A phenylalanine on a strand of the target, a YCII-related domain-containing protein, marks the site studied here. It belongs to a hydrophobic patch bordered by acidic helices and a histidine-bearing loop.

Target sequence: MKYVILIHSNPQPWGHPTGDYLAEYQDLTQEQRDAIDSDFEKLLGQMQERGELLGGEALGDPTSSKLYNWSSGEATSNDGPYAESNEHLAGFFTIDVESQDRAEEVAAGFAGPGETVELRPIMG

The starting minibinder, 66 residues long: MPELSKEVIEELKELIKEAKDLHEGAEIYYEVYKKHFPDYSESFSYAFMIYMSMLRVKKIEKELDQ

Backbone model:
């Protein structure tokens, strides 16, 4: 069963969609940050062993994006970001898992401080 | 994820100290890593390998603070 994990956040500076650039993560104790990092590394290791991680990308600064809209029979372009928001799509992973329960477990493990993690089934 | 030898990690410590941020440190780490483990590195996306490299660099940075 294939899903996409969409990571929404606002890292500062942009270009590093990890917790290390998020105020909510930085405000934790070192012990708390180490535990989060350790749990995430363990999850990634499990996913690698199970062949669950198909791919993923980190996305650039949304202010460098361009938007294209169909209008009156043609495409027009404008500068990004797509939405006025405190968080933007920072990256994604594509996964292949045995069940929805496993997909939900994986997605919950991706959720860190300052992030909104969206689990979406891939239309098949 | 296979680990670099301690000798290679000691060499990386000096380069990582000079990195401007964690992302640059991870790029330095990964450049060395893929020379040692090219087949493993080619099995995954750049984004995934950078995430793993960031986790490894944070471990190195803690050793430098000791």
């Amino acid at each position: 069963m294939k899903y996409v994990i969409l990571i929404h956040s606002n890292p500062q500076p942009w270009g590093h969609p990890t917790g290390d650039y998020l105020a909510e993560y930085q405000d934790l104790t070192q012990e708390q940050r180490d535990a989060i990092d350790s749990d995430f590394e363990k999850l990634l290791g499990q996913m690698q062993e199970r062949g669950e991680l198909l791919g993923g990308e980190a996305l650039g600064d949304p202010t460098s994006s361009k938007l294209y809209n169909w209008s009156s029979g043609e495409a027009t372009s404008n500068d990004g970001p797509y939405a006025e928001s405190n968080e933007h799509l920072a990256g994604f992973f594509t996964i292949d898992v045995e069940s929805q329960d496993r997909a939900e477990e994986v997605a919950a493990g991706f959720a860190g401080p300052g992030e909104t993690v969206e689990l979406r089934p891939i239309m098949g | 994820m296979p680990e670099l030898s301690k000798e290679v990690i000691e060499e990386l410590k000096e380069l990582i100290k000079e990195a401007k941020d964690l992302h640059e440190g991870a790029e330095i780490y990964y450049e060395v890593y893929k020379k040692h483990f090219p087949d493993y590195s080619e099995s995954f996306s750049y984004a995934f390998m950078i995430y793993m490299s960031m986790l490894r660099v944070k471990k190195i940075e803690k050793e430098l603070d000791q």

The binder laid its fourth helix across the patch around that phenylalanine, F93, while its second helix reached target H16 and D20. All structures were predicted, and every effect on binding was judged from the computed interface rather than measured. Each variant was built on the best design so far, called the template, and compared with it.

## Variant 1: S41D

S41D, in the binder's third helix, left predicted affinity about the same. Neither serine nor aspartate made a lasting contact with the target, so the new charge probably had little to act on. The template kept S41.

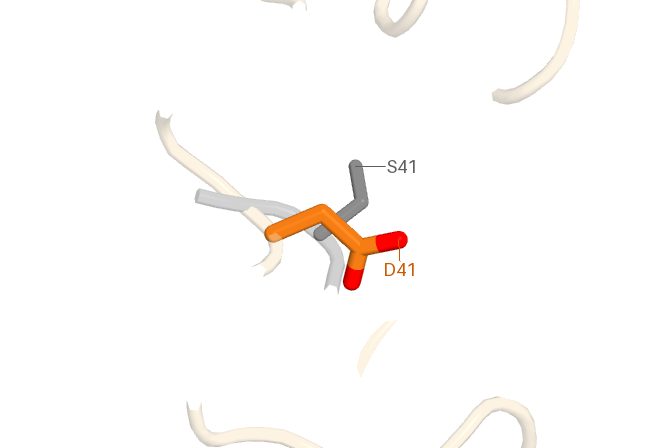
S41D, with the old side chain gray and the new one orange; target residues, blue in other close-ups, are too distant to appear. Only one of the repeated predictions is pictured each time, with dashes for its possible hydrogen bonds; the text goes by what most predictions agree on, which may be fewer bonds.

## Variant 2: F48I

With F48I in the fourth helix, the modelled interaction got stronger. Phenylalanine had rested against target L44, Q48 and L53. Isoleucine kept L53 and otherwise met the strand residues G55, G56 and F93. Glycines leave a strand's backbone exposed, and a compact, branched side chain may fit that surface more closely than a ring. I48 was carried forward.

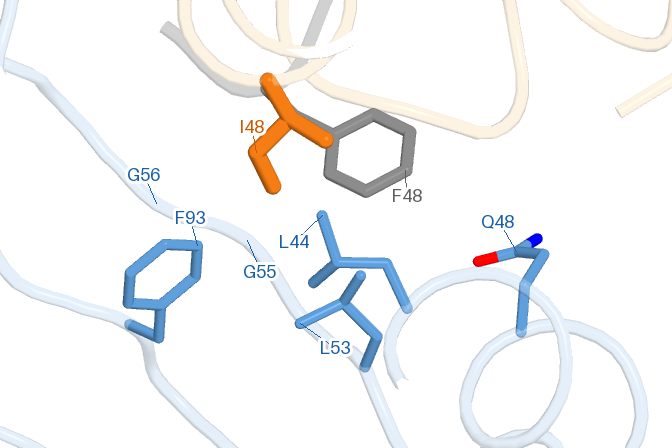
F48I among target L44, Q48, L53, G55, G56 and F93.

## Variant 3: L22Y

L22Y, in the second helix, was expected to reduce affinity. Both side chains leaned on target D20, so the contacts offered no clear explanation, and the change was dropped.

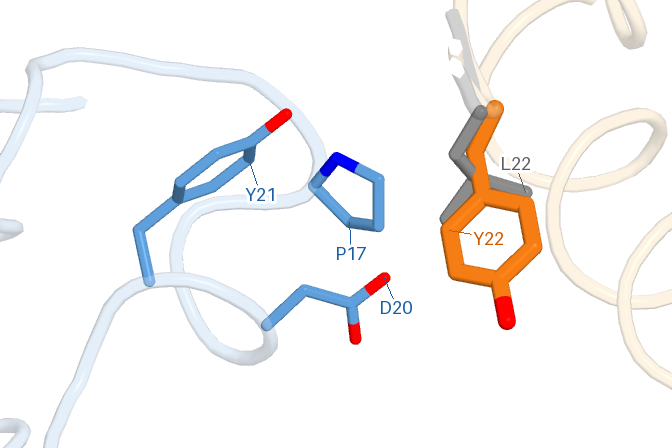
L22Y beside target P17, D20 and Y21.

## Variant 4: Y51M and K62R

Together, Y51M and K62R in the fourth helix were expected to enhance affinity. Tyrosine had touched target H16, P17, T18 and F40, whereas methionine settled among F40, L44 and F93, a nonpolar cluster that plausibly suits its flexible chain. At binder position 62, a salt bridge to target D34 gave way to packing against Q30 and D34. Both changes entered the template, their separate contributions unknown.

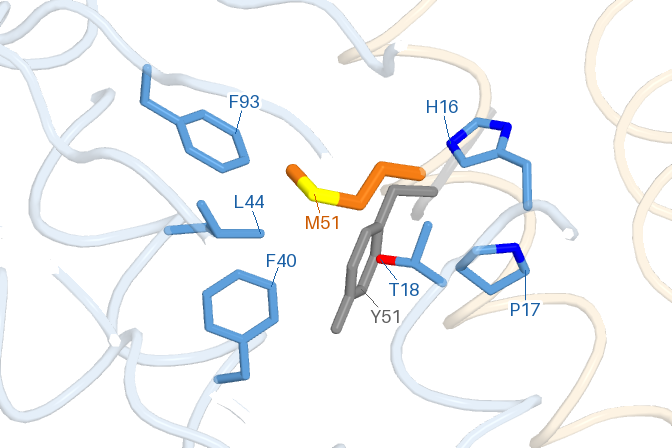
Y51M with target H16, P17, T18, F40, L44 and F93.

## Variant 5: I50S and M51Y

The modelled interaction got weaker when the fourth helix took I50S and M51Y. Serine lost isoleucine's contact with target H16, while tyrosine kept F40 and L44 but exchanged F93 for P17 and T18. The salt bridge from binder K59 to target E41 also disappeared. Either change could have been responsible, and neither was kept.

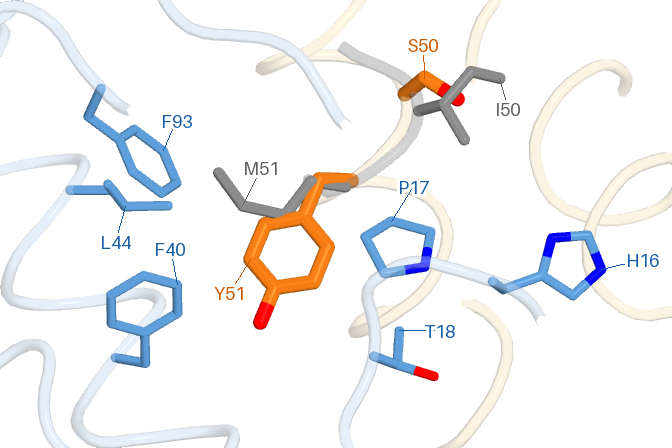
I50S and M51Y near target H16, P17, T18, F40, L44 and F93.

## Variant 6: M51W and M54L

Combining M51W with M54L, a helical turn away, made the modelled interaction much weaker. Tryptophan retained target F40 and F93 but left L44 for H16 and P17, and leucine traded P17 for T18. Binder Y40 and K59 lost their polar links to target Q48 and E41, perhaps because the bulky ring shifted the binder. The template stood.

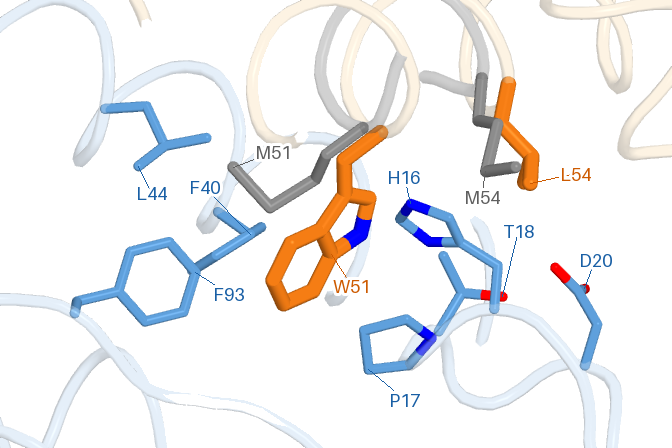
M51W and M54L amid target H16, P17, T18, F40, L44 and F93.

## Variant 7: K59Y

K59Y, farther along the fourth helix, was expected to reduce affinity sharply. Lysine had formed a salt bridge with target E41, which neutral tyrosine cannot reproduce. The variant could not be placed reliably on the target, so lost charge pairing was only a likely cause. K59 stayed.

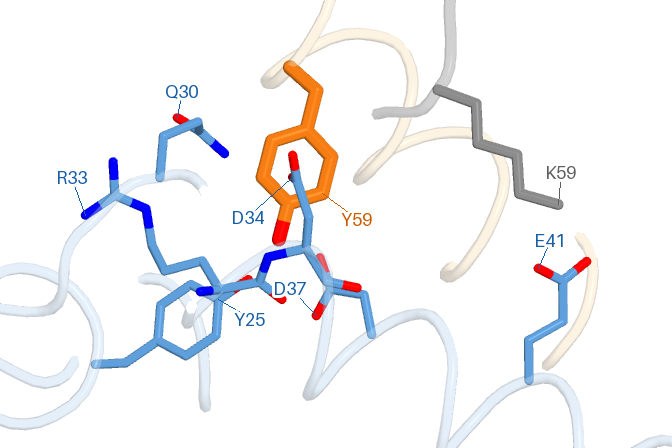
K59Y laid onto the template's pose, near target D34, D37 and E41.

## Variant 8: M54I and K58V

A far weaker modelled interaction followed M54I and K58V in the same helix. Methionine had touched target H16 and P17, while lysine had formed salt bridges with D20 and D37 and a hydrogen bond with Y25. No dependable pose emerged. Valine cannot supply those polar links, although M54I may have contributed too. Both were discarded.

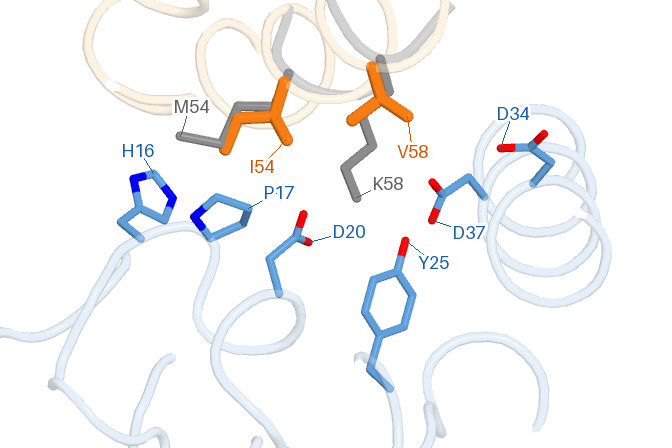
M54I and K58V overlaid on the template's pose, with target H16, P17, D20, Y25 and D37.

## Variant 9: M51S and R56Q

The fourth-helix pair M51S and R56Q was expected to reduce affinity greatly. Serine hydrogen-bonded to target H16 and abandoned F40, L44 and F93, probably leaving that cluster poorly covered. Glutamine replaced arginine's salt bridge to target E41 with a hydrogen bond. The pair was not adopted.

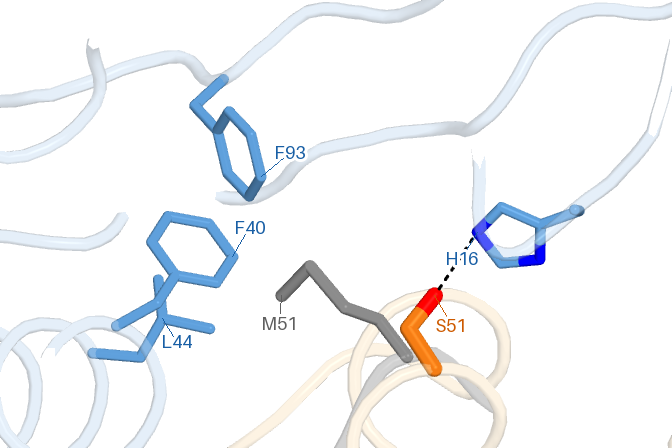
M51S with target H16, F40, L44 and F93.

## Variant 10: I50S

On its own, I50S weakened the modelled interaction. Isoleucine had lain against target H16, which serine only grazed, suggesting that the histidine benefits from a larger nonpolar neighbour. This change could thus account for at least part of variant 5's result. I50 remained.

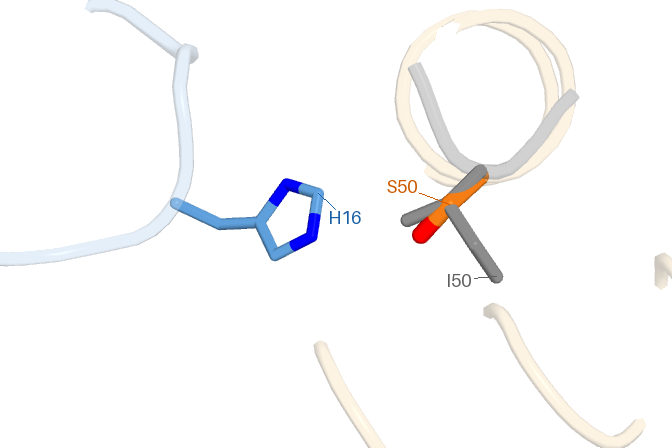
I50S next to target H16.

## Variant 11: R56Q

R56Q alone was expected to enhance affinity. The salt bridge to target E41 again became a hydrogen bond, while binder M1 gained a backbone hydrogen bond with target Q48 and binder L22 touched D20. With binder K59 already pairing with E41, a shorter, neutral partner may have fitted more easily. Q56 joined the template, and the comparison pointed to M51S as the liability in variant 9.

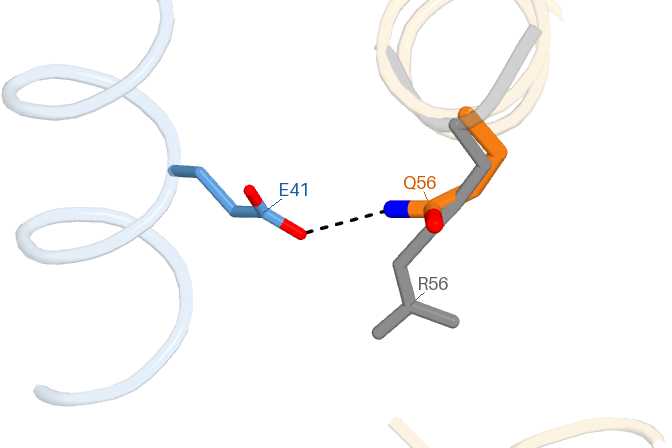
R56Q next to target E41.

## Variant 12: L22V and M54A

L22V in the second helix and M54A in the fourth strengthened the modelled interaction. Valine kept target D20 and added Y21, while alanine touched P17 in place of H16 and T18. Binder H23 and A47 both gained backbone-mediated hydrogen bonds with target H16, as though smaller side chains let the loop settle closer. Both changes were retained, with the credit belonging to the pair.

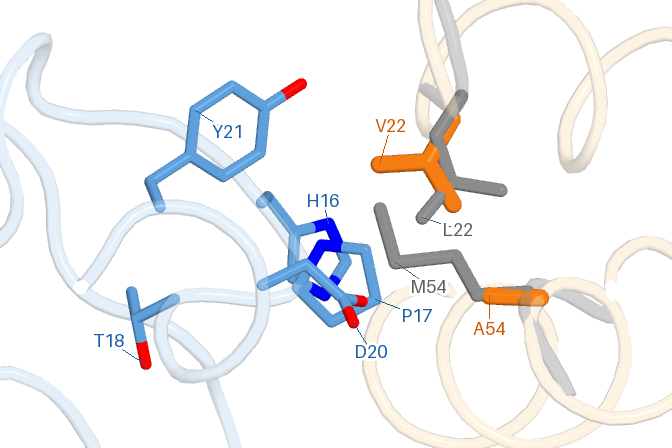
L22V and M54A alongside target H16, P17, T18, D20 and Y21.

## Variant 13: A54R and Q56N

With A54R and Q56N in the fourth helix, the modelled interaction got much weaker. Arginine may have crowded target P17, where alanine had sat, and asparagine may have been too short to keep the hydrogen bond to E41. Without a reliable pose, neither idea could be checked. The template was unchanged.

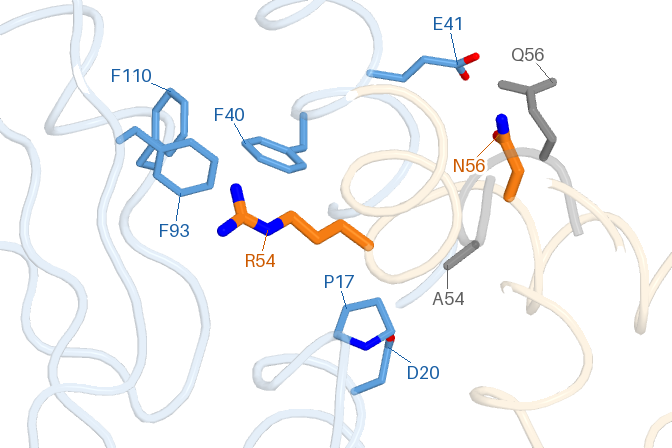
A54R and Q56N laid onto the template's pose, near target P17, D20, F40 and E41.

## Variant 14: V22L and M51Y

Restoring two starting residues through V22L and M51Y was expected to reduce affinity substantially. Leucine held target D20 but lost Y21, and tyrosine kept F40 and F93 but swapped L44 for P17. Binder A47 also lost its hydrogen bond to target H16. As before, a ring at binder position 51 leaned toward the loop, though its effect was not isolated. Neither change was kept.

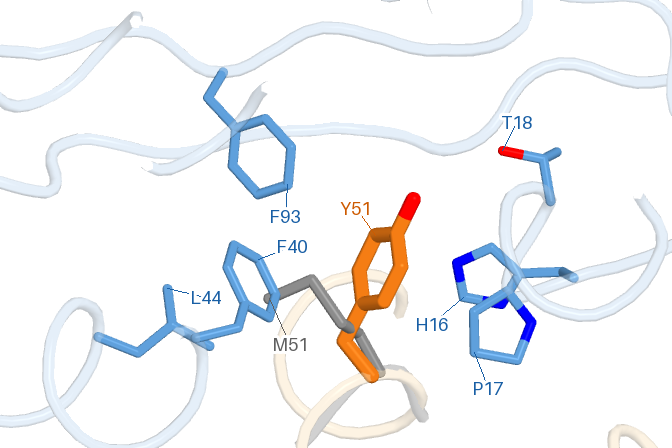
M51Y among target H16, P17, T18, F40, L44 and F93.

## Variant 15: L55K

L55K, in the fourth helix, left the modelled interaction far weaker. Leucine had rested against target D37 and E41, and the lysine variant gave no trustworthy pose. Acidic neighbours do not always call for a positive charge: leucine probably covered their nonpolar portions at the edge of the hydrophobic patch. L55 was retained.

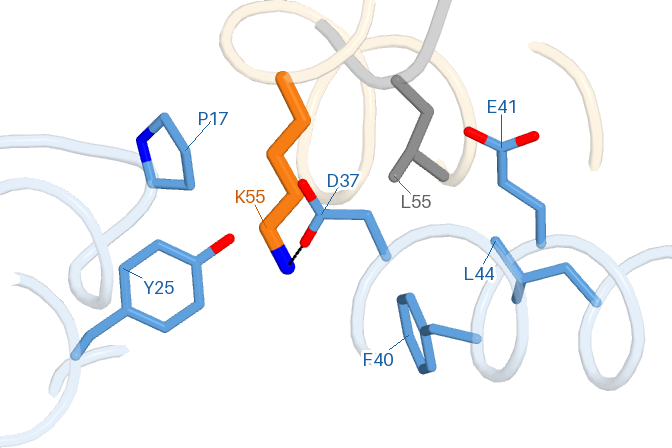
L55K with target Y25, D37, F40, E41 and L44.

## Variant 16: K58Y and R62Y

K58Y and R62Y, late in the fourth helix, were expected to reduce affinity severely. Lysine had linked target D20, Y25 and D37, and arginine had engaged Q30 and D34. The tyrosines' contacts could not be established, but removing positive charge opposite such an acidic surface was a plausible cause. The pair was set aside.

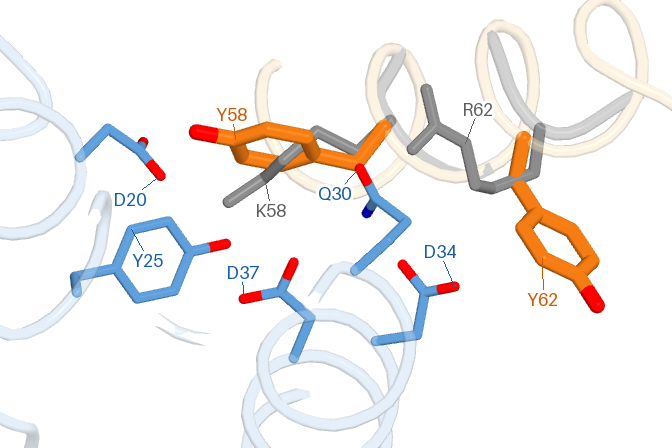
K58Y and R62Y overlaid on the template's pose, with target D20, Y25, Q30, D34 and D37.

## Variant 17: H23D

The modelled interaction got weaker with H23D in the second helix. Aspartate still touched target H16 but lacked histidine's hydrogen bond to its backbone, and binder A47 lost its bond to H16 as well. Aspartate's side chain normally cannot donate a hydrogen bond, which may explain the difference. H23 stayed.

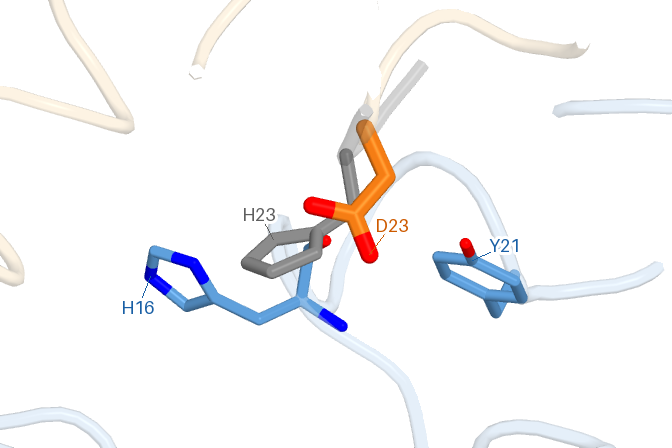
H23D beside target H16 and Y21.

## Variant 18: I50R and M51L

I50R and M51L, neighbours in the fourth helix, were expected to reduce affinity markedly. Leucine preserved the contacts with target F40, L44 and F93 and added P17, but arginine lost H16 and found no stable partner. Binder V22, H23 and A47 also shed contacts with target Y21 or H16. Covering the hydrophobic cluster was apparently not enough, and both changes were dropped.

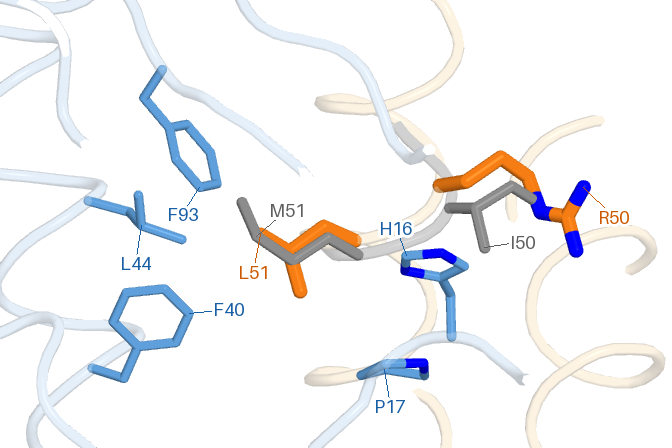
I50R and M51L near target H16, P17, F40, L44 and F93.

## What the predictions favored

Variant 12 was the best design overall. It carried F48I, Y51M, K62R, R56Q, L22V and M54A, and its modelled interaction was far stronger than the starting design's, with a confidently predicted interface.

Final sequence: MPELSKEVIEELKELIKEAKDVHEGAEIYYEVYKKHFPDYSESFSYAIMIMMSALQVKKIERELDQ

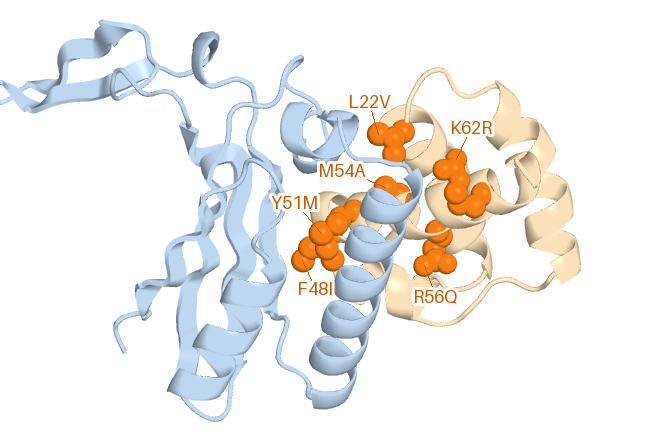
The final complex, with the target pale blue, the binder pale orange and side chains that differ from the start as orange spheres.

At the centre, the predictions favored nonpolar, nonaromatic binder side chains: I48 over target L53, G55, G56 and F93, M51 among F40, L44 and F93, and L55 against D37 and E41. Around the target's H16 loop and adjoining helix, they favored hydrophobic I50, hydrogen-bonding H23 and the small pair V22 and A54. The acidic border was best met by binder K58 at target D20 and D37, K59 and neutral Q56 at E41, and R62 at Q30 and D34.

The predictions argued against serine at binder position 50 or 51, tyrosine at 22 or 59, aspartate at 23 and lysine at 55. On the less direct evidence of paired changes, they also disfavored aromatic rings at 51, arginine at 54 and losing the positive charge at 58.